Designing a minibinder against Lactococcus Spx

A phenylalanine sits in the middle of this site on Spx, a transcriptional regulator from Lactococcus, with hydrophobic neighbours around it and acidic residues to one side. All structures and outcomes here are computed, with binding judged from predicted complexes and never measured.

Target: MIKVYCKKGCGSTKRALDWFRKYQIEIKTFRINHISDDDLVEILSMSTKGFASIVKSSSRISSKNKQKLINLKDMNFNEGIKYLIENPNLLQTPIILGEKKSLVGFNPDDIRQFLPKKYRRKIIQNTKT

Starting binder: EEEEVFREAREEVRRYRVEGGPLEELKRRIVEALERGDEEELRRVAEEIWDVASNVQQAAVLYHAIRLVLRELERLRRRRRR

This is the structural model for those sequences.
């Protein structure tokens, strides 16, 4: 089962959703503000740079929220997770999570890790707010 | 079933390299707890990992491994209760 955490108006989210639709891959979508701490921990476990791997770059975030990114740098594991749950706008979207696979943001090469063998499915929308 | 969950997790955690004395000791405790099926020790180690400030990514790997085991055991036990 592939989960996609989405944000309205995010170009990378749109490109990822279009990609899954094009290849007819079954996904479940959720709003980014509904991301769980278990999913954040799982994504972090597959990351290379800790929190920096899953947040927006400073160039793509408002000046008001830049201080929040700076604050995050000094937080330990538990503090940072709680902080990101409370400040989901800091997270890079989309966040894509499958079985032992993840992708943060859209990358046309890396998203191919989610291709099933010889397998096509209609994209399934199941998230409501 | 439960024995296979512990064994697979043990092998995965053993192969994961960590840097730093605190995380190395915590990893060793996880491996030993998985070998014994000691769920209470796994929970104790997970609590201790929360304070590891210097390597968030490695802490996440070890913590997630524990959480995955405990969730899988609960899933198996719920199936039996039906």
């Amino acid at each position: 089962m592939i989960k996609v955490y989405c944000k309205k108006g995010c170009g990378s989210t749109k490109r990822a959703l279009d990609w899954f639709r094009k290849y007819q891959i079954e996904i479940k979508t959720f709003r980014i503000n509904h991301i769980s701490d278990d999913d954040l921990v799982e994504i972090l476990s597959m990351s290379t740079k800790g929190f920096a791997s899953i947040v927006k770059s400073s160039s793509r975030i408002s000046s008001k929220n830049k201080q929040k990114l700076i604050n995050l740098k000094d937080m330990n594991f538990n503090e940072g997770i709680k902080y990101l749950i409370e400040n989901p706008n800091l997270l890079q979207t989309p966040i894509i999570l499958g079985e032992k696979k993840s992708l943060v943001g859209f990358n046309p090469d890396d998203i191919r890790q989610f291709l099933p063998k010889k397998y096509r499915r209609k994209i399934i929308q199941n998230t409501k707010t | 079933e439960e024995e296979e969950v512990f064994r697979e997790a043990r092998e995965e955690v053993r192969r994961y390299r960590v840097e730093g004395g605190p995380l190395e000791e915590l990893k060793r405790r996880i491996v030993e707890a998985l070998e014994r099926g000691d769920e209470e020790e796994l929970r104790r180690v997970a609590e201790e990992i929360w304070d590891v400030a210097s390597n968030v990514q490695q802490a996440a790997v070890l913590y997630h491994a524990i959480r995955l085991v405990l969730r899988e055991l609960e899933r198996l036990r719920r199936r039996r209760r039906r």

The 82-residue binder surrounds that residue, target Phe77, with Ile49 and Trp50 from its third helix and Val56, Ala59, Ala60 and Tyr63 from its fourth. Further along, binder Arg67 and Arg71 form salt bridges with target Asp38. Each variant is compared with the best design so far, which I call the reference.

Variant Q57E, Y63R, R67S, set against the target: a predicted loss in affinity. On the fourth helix, Glu57 touches target Gly50 in place of a hydrogen bond to the Ser45 backbone. Arg63 gives up the tyrosine's packing on target Val41 and only grazes Phe77, and both salt bridges to Asp38 disappear. New contacts from binder Trp50 and Val52 apparently cannot compensate.

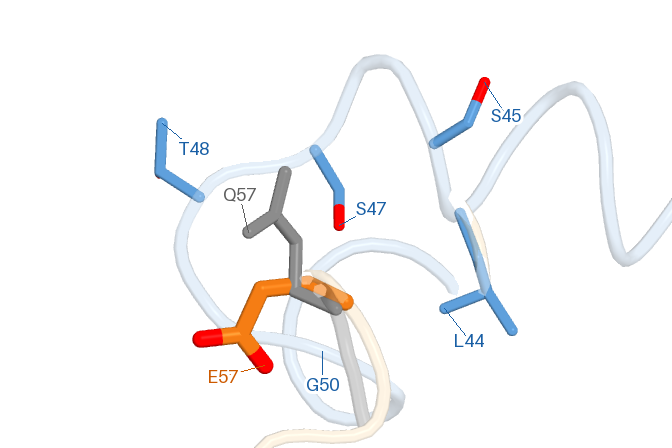
Q57E near target Ser45, Ser47 and Gly50, with the old side chain gray, the new one orange and target residues blue. In every panel, a dashed line is a polar contact in that particular model; the text goes by what most predictions agree on, which may be fewer bonds.

In this model, Y63W appears to leave the binder far worse at binding. Tryptophan still meets target Val41 and Phe77, but binder Gln57 loses its hydrogen bond to target Ser45. The larger ring may disturb how the helix sits, though the contacts hardly explain so large a drop.

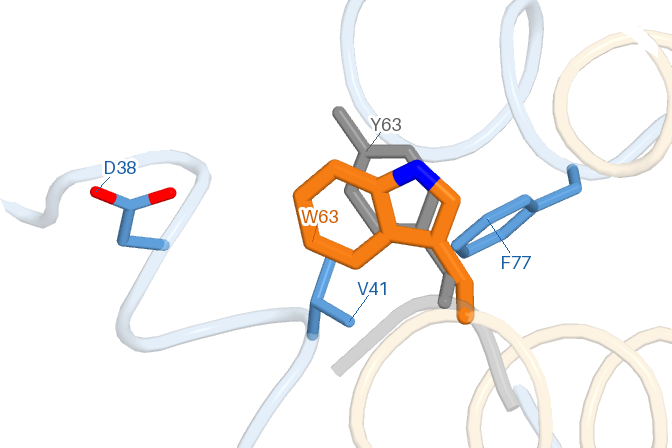
Y63W with target Asp38, Val41 and Phe77.

With R36A, V61I and H64A, the binder is expected to bind much less strongly. No reliable complex emerges. Binder Arg36, on the second helix, has no lasting target contact in the reference, while Val61 rests on target Ser45 and His64 on target Glu42, making those two swaps the likelier causes.

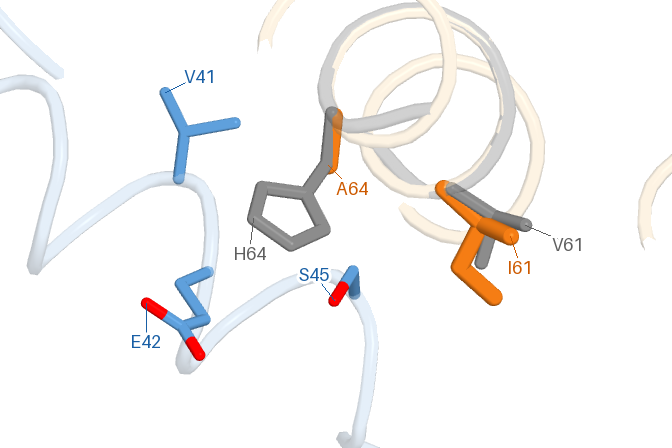
H64A and V61I, laid onto the reference pose, with target Val41, Glu42 and Ser45.

Variant I49M, A60I, Y63F gives a large predicted loss in affinity. All three original residues touch target Phe77, and the variant cannot be placed with confidence. Binder Ala60 also fits against target Leu44 and Ser45, so crowding by isoleucine is plausible, though that swap is not tested alone.

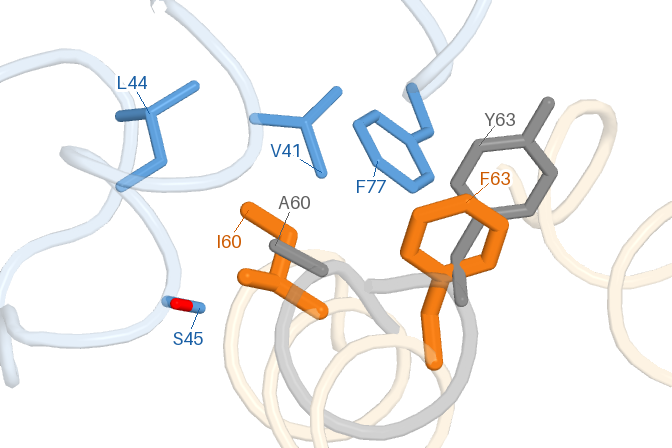
A60I and Y63F with target Val41, Leu44, Ser45 and Phe77.

As modelled, I49V, A53V and R71K leave the binder worse at binding. Val49 nearly loses touch with target Phe77, Val53 in the loop presses more closely on target Asn76, and Lys71 keeps the salt bridge to target Asp38. The cost cannot be assigned to any one swap.

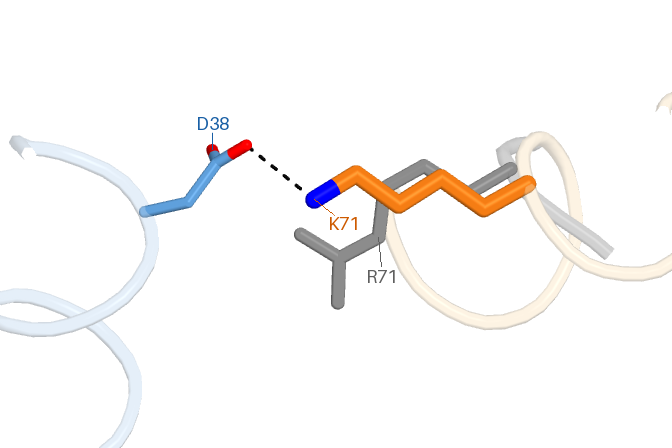
R71K beside target Asp38.

If the binder takes I49V, D51E and E72R, it is predicted to bind more strongly. Here Val49 does sit against target Phe77, so valine is workable at this position. Glu51 brushes target Asn78 where aspartate brushes Asn76, and position 72 makes no consistent contact either way. These contacts leave the gain unexplained, but all three swaps enter the reference.

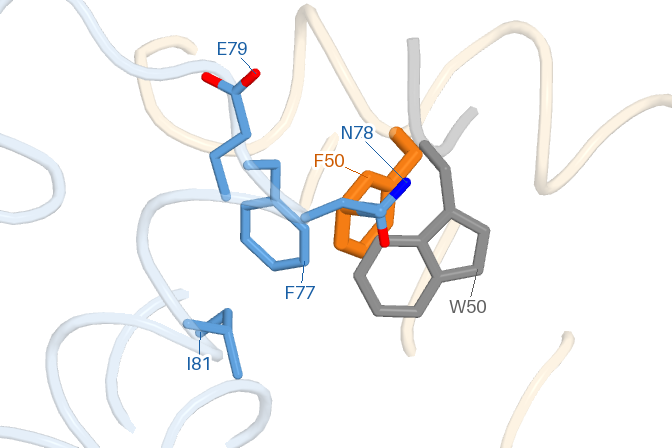
W50F with target Phe77, Asn78 and Ile81.

Correction of order: the variant W50F, V56D, Q57P comes before that one and is compared with the starting design, against which it shows a large predicted loss in affinity, with no dependable pose. It shrinks the ring covering target Phe77, Asn78 and Ile81, puts a charge where valine meets target Phe51 and Phe77, and removes the glutamine that bonds to target Ser45. Any of these could hurt.

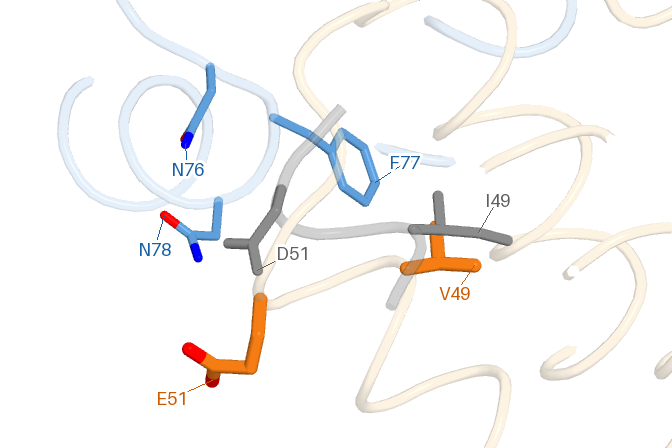
I49V and D51E with target Asn76, Phe77 and Asn78.

In this model, A53S appears to leave the updated reference no better or worse at binding. Binder Ala53 makes a backbone-to-backbone hydrogen bond with target Phe77, whereas serine only skims Asn76 and Phe77. The contacts do not show why this costs so little. Alanine stays.

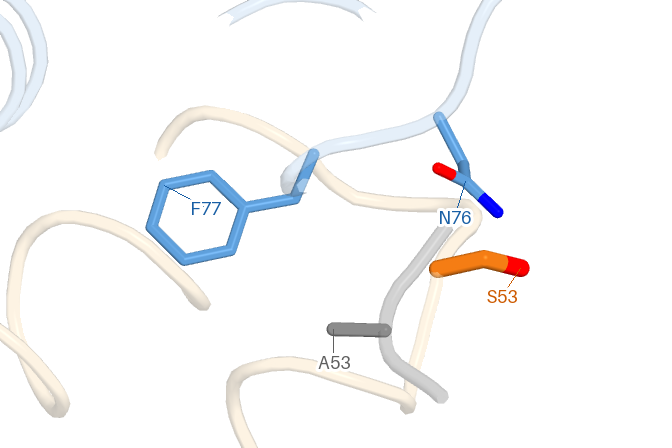
A53S beside target Asn76 and Phe77.

Given W50Y, E51D and V56D, the binder is expected to bind far less strongly. Its placement becomes uncertain. In the reference, Trp50 spreads across target Phe77, Asn78, Ile81 and Lys82, and Val56 sits among target Leu44, Phe51 and Phe77. Since E51D merely restores the starting residue, the smaller ring and the aspartate in a greasy patch are the main suspects.

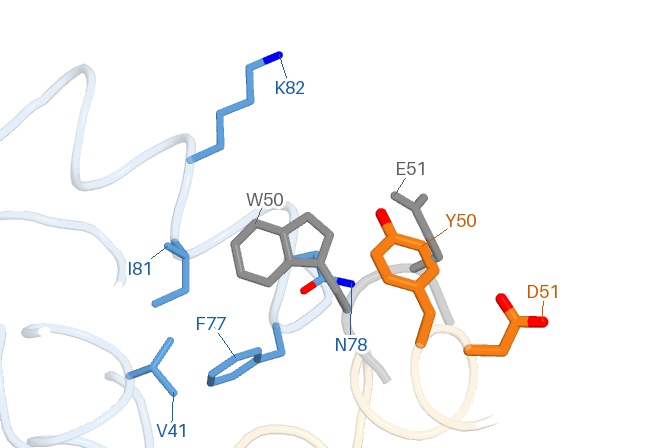
W50Y and E51D with target Phe77, Asn78, Ile81 and Lys82.

Variant V56L: a large predicted loss in affinity. One extra carbon and a different branch point leave no trustworthy pose. Leucine is hydrophobic too, so the patch formed by target Leu44, Phe51 and Phe77 probably selects for shape as well.

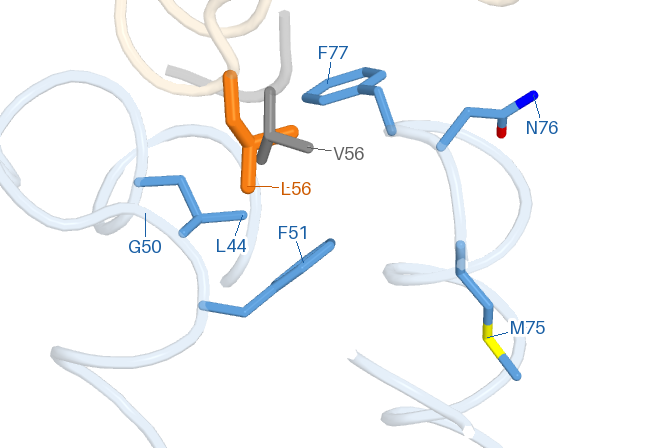
V56L with target Leu44, Gly50, Phe51 and Phe77.

As modelled, E51N leaves binding about where it is. Asn51 forms a hydrogen bond with target Asn78, which the glutamate scarcely reaches. A bond at the rim may gain little because it replaces bonds to water. The reference keeps Glu51.

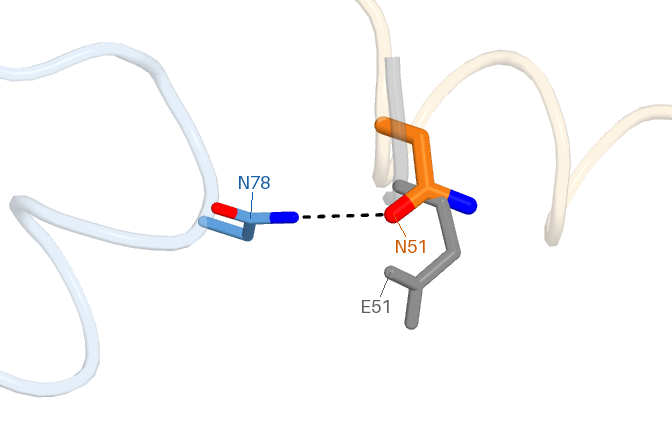
E51N beside target Asn78.

If the binder takes Y63H, it is predicted to bind much less strongly. Histidine holds on to target Phe77 but loses Val41. Binder Ala53 also loses its backbone bond to target Phe77, and the bond from Trp50 to target Asn78 rearranges. With tryptophan also faring badly, tyrosine's particular reach and shape seem to suit this spot.

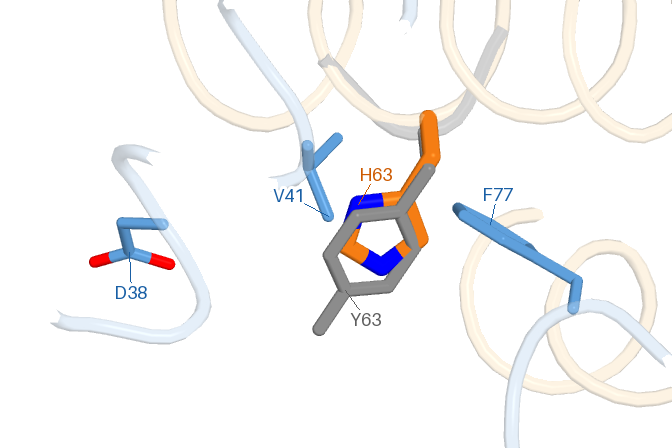
Y63H with target Asp38, Val41 and Phe77.

Variant A59G gives a predicted gain in affinity. Removing the methyl group leaves position 59 in only faint contact with target Phe77, but binder Ala53 now lies against that ring, Val56 reaches target Gly50, and Ala60 reaches target Val41. Glycine usually destabilizes a helix, yet here it may let the neighbours settle closer. Gly59 is carried forward.

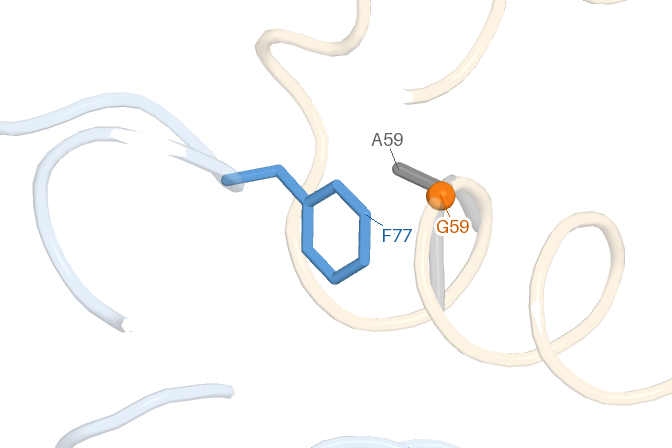
A59G beside target Phe77.

In this model, V56P appears to make the binder better at binding. Proline keeps target Phe51 but drops the valine's contacts with Leu44, Gly50 and Phe77. Packing of binder Gln57 on target Ser47 and of Ala60 on target Val41 also goes, and binder Arg72 approaches the similarly charged target Lys100. The contacts do not explain the gain. Proline often suits the first turn of a helix, so it may stiffen the start of the fourth. Pro56 joins the reference.

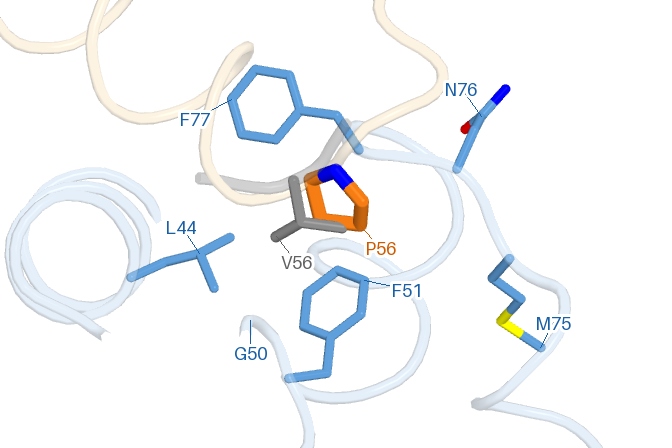
V56P with target Leu44, Gly50, Phe51 and Phe77.

With W50S, G59I and H64Q, the binder is expected to bind far less strongly. Ser50 retains little of the tryptophan's broad contact, Ile59 pushes against target Phe77, and the binder shifts. Its Ala53 comes away from target Phe77 and its Pro56 from Phe51. Gln64 keeps target Glu42 and, like Gln57, gains a hydrogen bond to target Ser45, but that probably cannot offset the disrupted core.

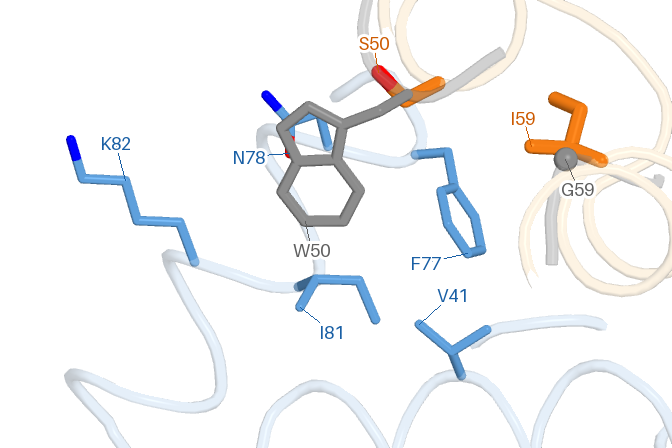
W50S and G59I with target Phe77, Asn78, Ile81 and Lys82.

Variant R67E: a predicted loss in affinity. The salt bridge to target Asp38 becomes a meeting of two negative charges, the likely cause. Binder Val49 and Pro56 gain contact with target Phe77, and Gln57 moves its hydrogen bond from target Ser47 to Ser45, but the reference keeps Arg67.

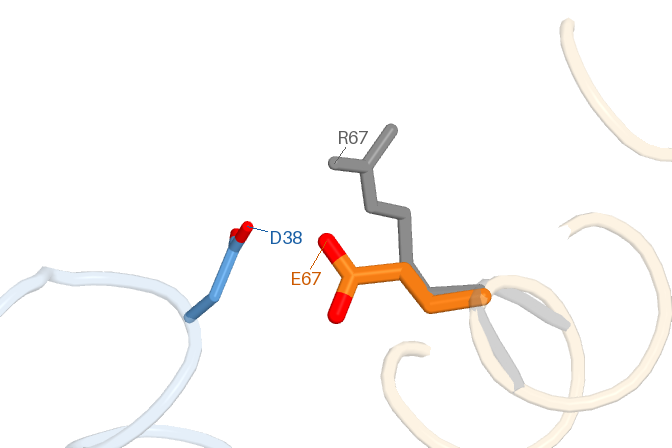
R67E beside target Asp38.

The best design carries I49V, D51E, V56P, A59G and E72R. It is predicted to bind far better than the start, with a confidently modelled interface.

Final binder: EEEEVFREAREEVRRYRVEGGPLEELKRRIVEALERGDEEELRRVAEEVWEVASNPQQGAVLYHAIRLVLRRLERLRRRRRR

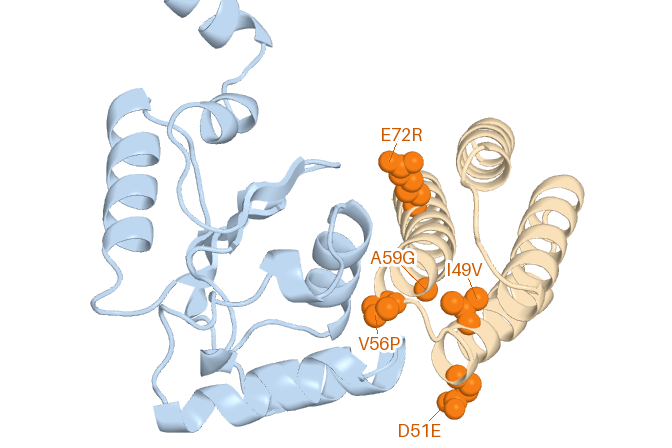
The final complex, with the target pale blue, the binder pale orange and side chains that differ from the start as orange spheres.

The predictions favor a close fit around target Phe77. On the binder, that means tryptophan at 50 covering target Phe77, Asn78, Ile81 and Lys82, tyrosine at 63 spanning target Val41 and Phe77, and compact residues between them: alanine at 53, proline at 56, glycine at 59 and alanine at 60. Around this core, binder Gln57 bonds to the target backbone, Val61 and His64 rest on target Ser45 and Glu42, and positive side chains at 67 and 71 pair with target Asp38.

Single swaps support the choices at binder positions 56, 59, 63 and 67, while the case for Trp50 and Ala60 rests on contacts and combined swaps. Asn51 and Ser53 are tolerated. The models argue against leucine at 56, tryptophan or histidine at 63 and a negative charge at 67, and less directly against aspartate at 56, bulk at 59 or 60 and a smaller residue at 50.